Designing a minibinder against an actinomycete NUDIX domain-containing protein

Target, a NUDIX domain-containing protein from Actinomycetes, or possibly one domain of it: MSEPSSSSEVTPVIRQRVGAYGVLTREYAGARQLLLTRISPWDYGAGMWTLPGGGIDHGEHPDDGVRREFEEETSLRVHPVRPAVVTSLHVTDYNRAGVLEDFQGIGIVYFVEAEPGQDLDDLQILEQDSSTDAVEWINIDALGKTDRVLTNVAKAALTLLTAAPSAMR

Starting binder, 64 residues: MIKILSIRVSPDGRKVEIEYETADGEKRRLTINNKDIEDPEDLKEEGLAYLRYLNKEKDEVEVE

The two are predicted to dock like this:
């Protein structure tokens, strides 16, 4: 009748997060490289490779968020040049606390440039107990051929950087 | 340890549902969609990565 009580009466907790991320490339030894970071083993997305960046603070402009997060994770000072793409990831499942969560992560991805006067090979993760455990320049041509699992924002950046040149201008 | 029961991709290729069984025998379903990912196999991989993260952290007690 009115109670085939199948299934979940659990209402998911709705959560939304906005992050700001930076695409920094360089030419090195005849290859174009992209700077990527690896997520720590105990954090969301553990072991995946992503763009330097992270959640913006309440009241923080995304321009400032990408500068701050990029420096915390790589030691490099950068500035955003222009927005490149907006991404959305929508995942519904139980989180670590056993709460059913309906999560949307919105990523604002910028092209960034390094401030002058820095050694681009002098990479350090500055934040203690960081959600980031590695930072590395990676040849863009190699990304499709390695075992590295990329986050949605990193995949978006790779797609943007390797898009077919049919749109010439 | 979790057991993957099924992985289904929507007809438009933009949503993946992973049904799985927790170590306690509970059946659960992860859904993930991301239209910025064009290859459904990449979306499956992302869903599996989230499952590994969620279940690894839940099953490991780090308190001493």
């Amino acid at each position: 009748m009115s109670e085939p009580s199948s299934s979940s009466e659990v209402t998911p907790v709705i959560r939304q997060r906005v992050g700001a991320y930076g695409v920094l490339t360089r030419e090195y030894a005849g290859a174009r490289q992209l700077l990527l970071t690896r997520i720590s083993p105990w954090d969301y997305g553990a072991g995946m490779w992503t763009l330097p960046g992270g959640g913006i603070d309440h009241g923080e402009h995304p321009d400032d968020g990408v500068r701050r997060e990029f420096e915390e994770e790589t030691s490099l000072r950068v500035h955003p040049v222009r927005p490149a793409v907006v991404t959305s990831l929508h995942v519904t499942d139980y989180n670590r606390a056993g709460v059913l969560e309906d999560f949307q992560g919105i990523g604002i991805v910028y092209f960034v440039e390094a401030e002058p006067g820095q050694d681009l090979d002098d990479l350090q993760i500055l934040e203690q107990d960081s959600s980031t455990d590695a930072v590395e320049w990676i040849n863009i041509d190699a990304l499709g051929k390695t075992d590295r699992v990329l986050t949605n924002v990193a995949k978006a950046a790779l797609t943007l950087l390797t898009a077919a040149p049919s749109a010439m201008r | 340890m979790i057991k993957i029961l099924s992985i289904r991709v929507s007809p438009d290729g933009r949503k993946v549902e992973i049904e799985y069984e927790t170590a306690d025998g509970e059946k659960r379903r992860l859904t993930i969609n991301n239209k910025d990912i064009e290859d459904p196999e990449d979306l499956k991989e992302e869903g599996l990565a989230y499952l590994r993260y969620l279940n690894k952290e839940k099953d490991e007690v780090e308190v001493e």

The site centers on a target strand running from V86 to N95. Around it lie M48, loop residues P41 to A46 and R96, and the loop from V149 to T151, which leads into a helix bearing N152, K155 and A156. In the starting model, the binder's third strand pairs with the target strand through backbone hydrogen bonds, binder T31 to target T92 and binder N33 to target H90. The binder's helix lies against target residues including Y44, M48 and R96. All structures and effects here are computed, not measured, and come from comparing predicted interfaces. Each round starts from the baseline, the best design so far.

Round 1. Swapping L to A at position 30 and L to Y at position 51 is predicted to be neutral. On the binder's third strand, the shorter A30 still touches target D93 but no longer reaches V91. Helix position 51 only grazes target D93 as leucine and has no steady partner as tyrosine. Binder I32 loses target L89 while binder Y50 gains target G45 and M48, changes that may offset each other. The baseline stays.

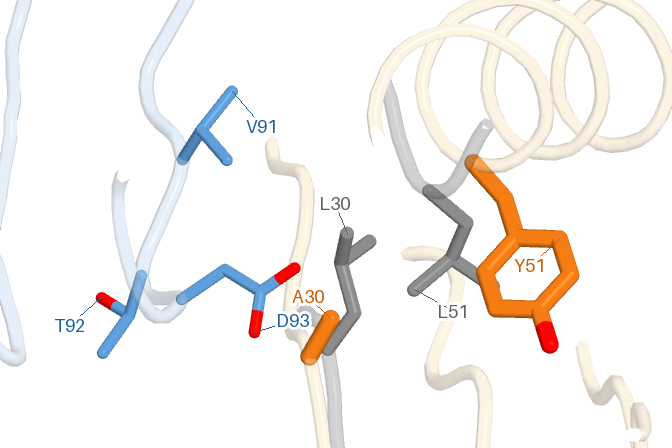
L to A at position 30 and L to Y at position 51, with old side chains in gray, new ones in orange, and target V91, T92 and D93 in blue. The close-ups each come from a single predicted structure, whose polar contacts are dashed; the description keeps to bonds found in a majority of the models.

Round 2. For E to L at position 19, the prediction is neutral. Neither side chain on this second-strand position holds a contact with the target, which probably explains why removing the charge matters so little. The swap is not kept.

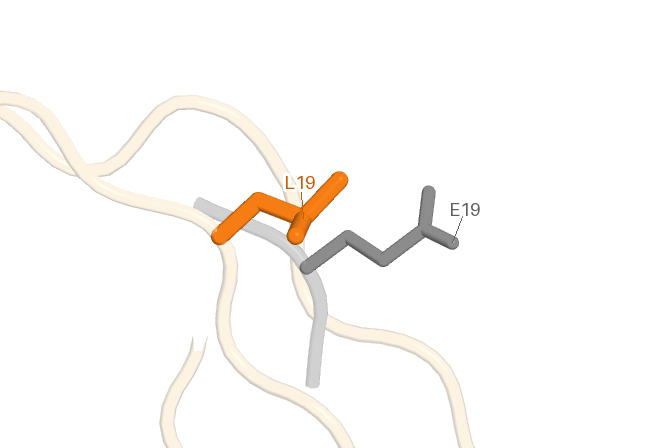
E to L at position 19, with no target residue near enough to draw.

Round 3. Together, I to T at position 32 and D to E at position 36 are predicted to be beneficial. Binder T32 keeps target V91 but gives up L89. In the following binder loop, D36 rests on target T87 and hydrogen-bonds to the S88 backbone. E36, one methylene longer, keeps T87 and reaches the target helix, touching A156 and hydrogen-bonding to N152. That reach is a plausible source of the gain, though neither swap is tested alone. Both enter the baseline.

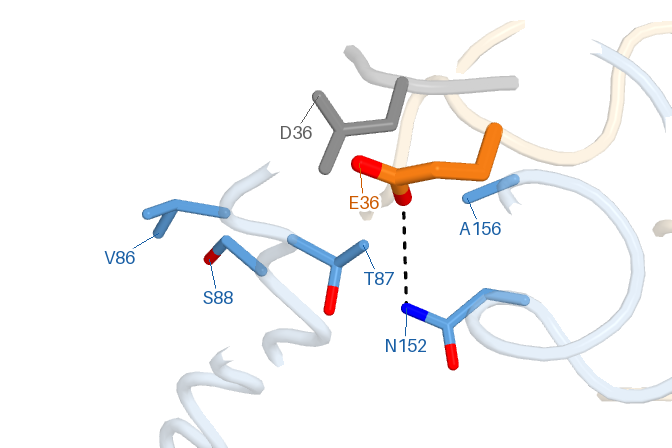
D to E at position 36, beside target T87, S88, N152 and A156.

Round 4. The pair R to S at position 29 and K to L at position 58 is predicted to be strongly deleterious. In the baseline, binder R29 only brushes target T92 and D93, while binder K58 lies against target W42. The variant cannot be placed reliably on the target. Losing a lysine beside an aromatic ring may matter, as may serine's weaker preference for strands.

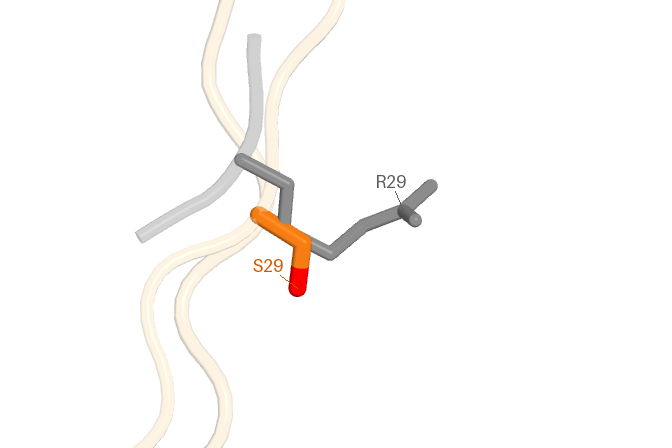
R to S at position 29, with no target residue within drawing distance.

Round 5. L to K at position 51, L to M at position 54 and K to R at position 56 come as a set, and the predicted effect is strongly deleterious. Beforehand, binder L51 makes only glancing contact, L54 sits against target D93 and N95, and binder K56 hydrogen-bonds to the backbone of target P41. No dependable binding mode emerges afterward, so the contacts cannot show which swap is responsible. None is kept.

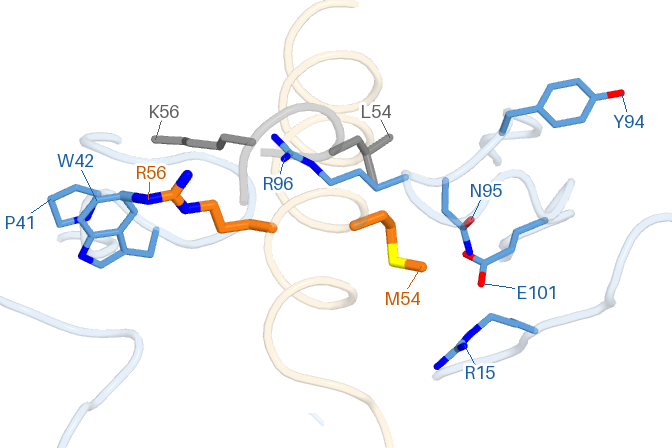
L to M at position 54 and K to R at position 56, near target P41, W42, Y94, N95 and R96.

Round 6. Shortening E to D at both positions 36 and 46 is predicted to be deleterious. Binder D36 returns to the target S88 backbone and lets go of N152 and A156, and binder I37 loses target K155. On the binder helix, position 46 trades contact with target M48 for a hydrogen bond to Y44. The result fits the idea that reaching the target helix helps, although the M48 loss could also contribute. Both glutamates stay.

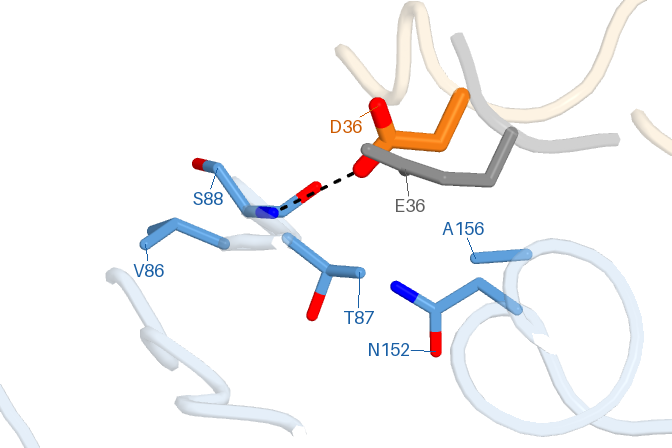
E to D at position 36, with target T87, S88, N152 and A156.

Round 7. With R to Y at position 28 and N to M at position 33, the prediction is strongly deleterious. Both sit on the binder's pairing strand, where R28 leans on target Y94 and N33 bonds backbone to backbone with target H90. Methionine could in principle keep that bond, but the model finds no convincing placement, leaving the cause open. The baseline is unchanged.

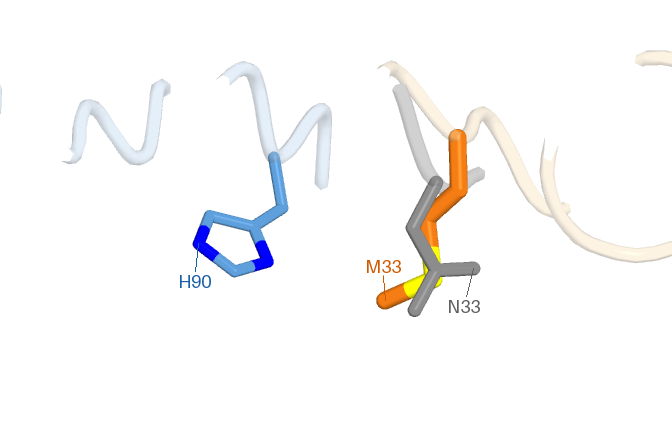
N to M at position 33 beside target H90, with the variant laid onto the earlier design's pose.

Round 8. Y to L at position 20, on its own, is predicted to be strongly deleterious. From the binder's second strand, Y20 both contacts target D93 and hydrogen-bonds to it. Leucine is shorter and has no hydroxyl to offer an aspartate, which may be why the variant's position on the target becomes uncertain. Y20 stays.

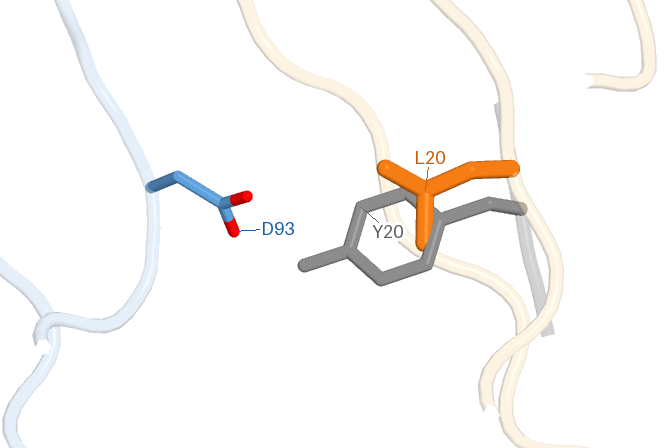
Y to L at position 20 near target D93, with the variant overlaid on the earlier design's pose.

Round 9. Combining L to T at position 30 with K to I at position 58 is deleterious in the prediction. Binder T30 adds a hydrogen bond to target D93, but binder I58 loses the lysine's contact with target W42. Farther away, binder E36 and I37 both lose target N152. The new bond apparently does not make up for these losses, and the pair is dropped.

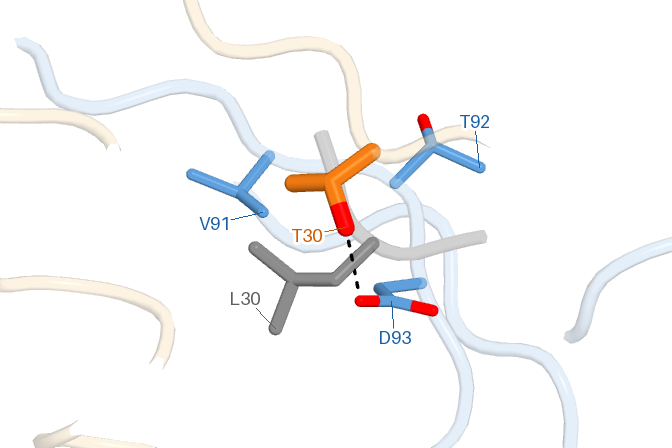
L to T at position 30, facing target V91, T92 and D93.

Round 10. The swap is A to M at position 49, and it is predicted to be strongly deleterious. On the binder helix, A49 sits against target M48. The variant has no trustworthy docked structure, so crowding is only an inference: a space that suits a methyl group may not take a long side chain. Alanine remains.

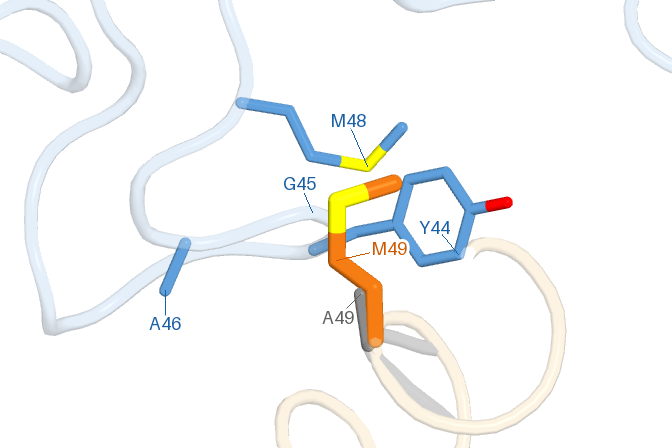
A to M at position 49 among target Y44, G45, A46 and M48, with the variant placed on the earlier design's pose.

Round 11. Changing Y to F at position 50 is predicted to be beneficial. Binder Y50 touches target Y44 and V91; F50 keeps both and adds G45, M48 and L89. Without its hydroxyl, the ring probably settles more easily into this largely nonpolar patch. Nearby, binder R52 gains a hydrogen bond to the target A46 backbone, while binder Y53 loses target W42 and binder L54 loses target D93 and N95. F50 joins the baseline.

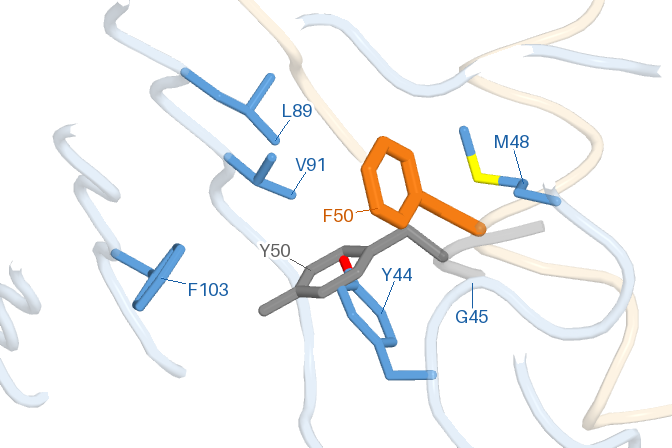
Y to F at position 50, with target Y44, G45, M48, L89, V91 and F103.

Round 12. For T to I at position 31, the predicted effect is strongly deleterious. The backbone bond to target T92 survives, so the local contact does not explain the drop. Elsewhere, binder N34 loses target L89, and binder E36 and R52 lose their hydrogen bonds to target N152 and A46, respectively. New contacts with target H90, W42 and D93 suggest that the interface shifts. T31 is retained.

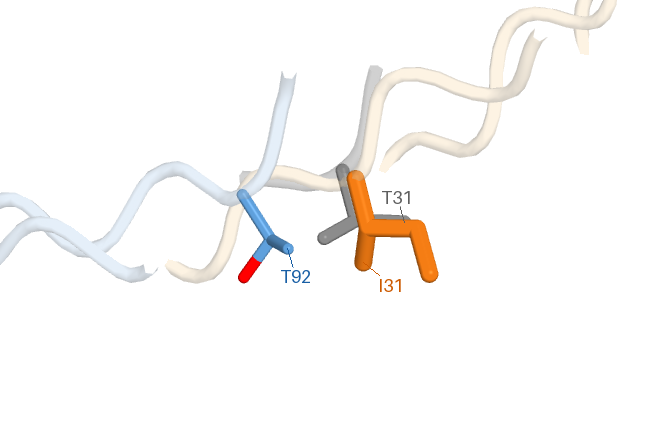
T to I at position 31, opposite target T92.

Round 13. N to T at position 34, I to L at position 37 and A to V at position 49 are jointly predicted to be strongly deleterious. In the baseline, binder N34 touches target L89 and N152, and binder I37 touches target N152 and K155. The variant yields no reliable complex. Valine crowding target M48 would agree with round 10, but the loop swaps could equally be responsible. All are discarded.

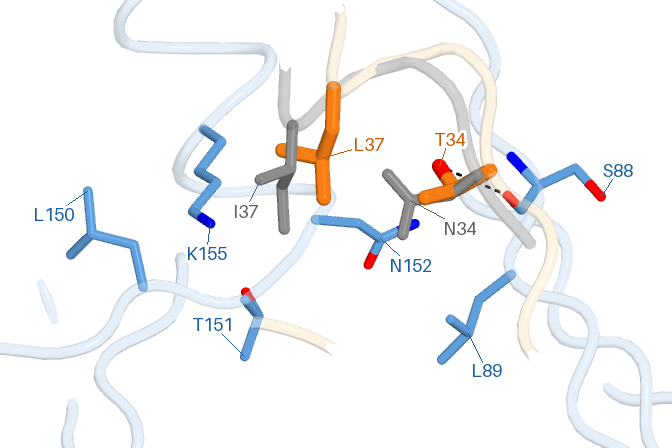
I to L at position 37 and N to T at position 34, near target L89, N152 and K155.

Round 14. K to P at position 35 is predicted to be strongly deleterious. Binder K35 has no lasting target contact, yet with proline the model cannot settle on a binding mode. Proline restricts the backbone and may distort the loop that presents binder E36 and I37 to the target. The baseline keeps lysine.

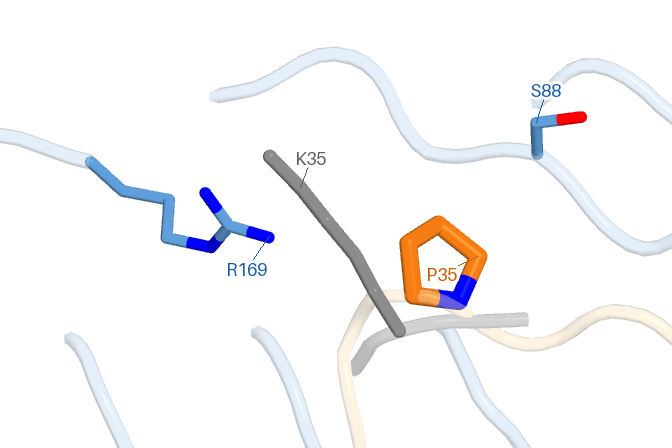
K to P at position 35, with target S88 and R169.

Round 15. Swapping E to M at position 46 comes out neutral in the prediction. The binder's glutamate touches target M48, whereas methionine touches L89 instead. This looks like an even exchange of partners, and the baseline stays.

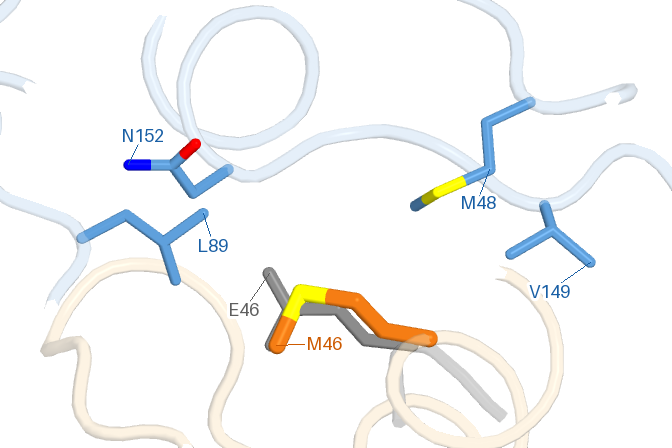
E to M at position 46, near target M48, L89, V149 and N152.

Round 16. L to M at position 30, T to I at position 32 and E to M at position 46 are together predicted to be beneficial. Binder M30 keeps target D93, and the restored I32 regains target L89 alongside V91. Binder M46 now lies against target M48 and T151. Meanwhile, binder N34 loses target L89 and N152, and binder F50 loses target V91. Since M46 alone is neutral, the gain appears to need at least one other swap, perhaps through I32 and M46 covering the nonpolar patch together. All three enter the baseline.

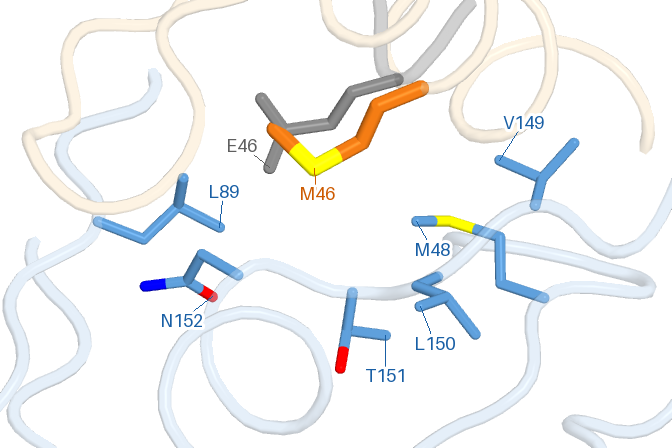
E to M at position 46, with target M48, L89 and V149 to N152.

Round 17. The swaps E to D at position 38 and E to A at position 45 are predicted to be neutral. Binder loop position 38 has no steady target contact in either form. On the binder helix, A45 touches target V149 as E45 does, suggesting that this contact needs no charge. Binder M46 loses target T151 at no evident net cost. Neither swap is carried forward.

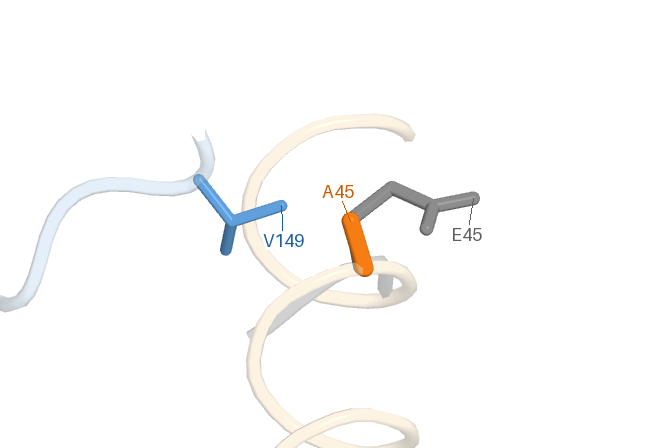
E to A at position 45, beside target V149.

Round 18. Pairing E to S at position 36 with F to V at position 50 is predicted to be strongly deleterious. Binder S36 still touches target N152 but lacks glutamate's T87 contact and its hydrogen bonds to N152 and the S88 backbone. Binder V50 keeps only target Y44, losing G45, M48 and L89, and binder I32 also loses target L89. Both new side chains seem too short, and a new salt bridge from binder D42 to target K155 does not rescue the design. The baseline stands.

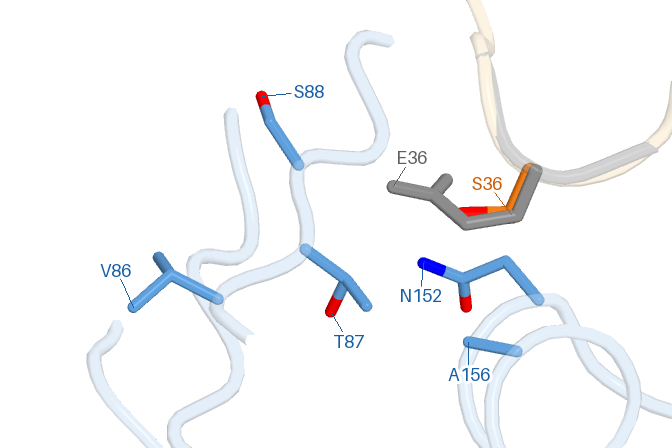
E to S at position 36, near target T87, S88, N152 and A156.

The best design is the baseline from round 16: MIKILSIRVSPDGRKVEIEYETADGEKRRMTINNKEIEDPEDLKEMGLAFLRYLNKEKDEVEVE

It differs from the start by L to M at position 30, D to E at position 36, E to M at position 46 and Y to F at position 50. Its interface is modelled with confidence and is predicted to be far better than the starting one.

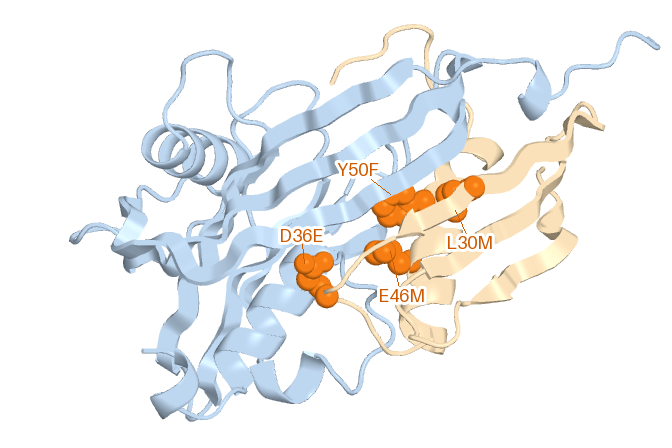
The whole final complex, with the target in pale blue, the binder in pale orange and side chains that differ from the start as orange spheres.

Against this target, the predictions favor a binder strand that pairs with target H90 and T92, with threonine kept at binder position 31 and a tyrosine at 20 hydrogen-bonding to target D93. The target patch of Y44, M48, L89 and V91 is best covered by nonpolar binder side chains: phenylalanine at 50, a small alanine at 49, and I32 and M46, which are favored as a set with M30. Toward the target helix, the better designs carry a binder glutamate at 36, long enough to reach target N152, with binder I37 beside it. Binder K56 and K58 lie against target W42, though neither is tested alone.

The predictions argue against bulk at binder position 49, leucine at 20, isoleucine at 31, proline at 35, and shrinking 36 and 50 together. Swaps at binder positions 19, 38 and 45 make little predicted difference. A new hydrogen bond or salt bridge is no assurance of a predicted gain when contacts are lost elsewhere.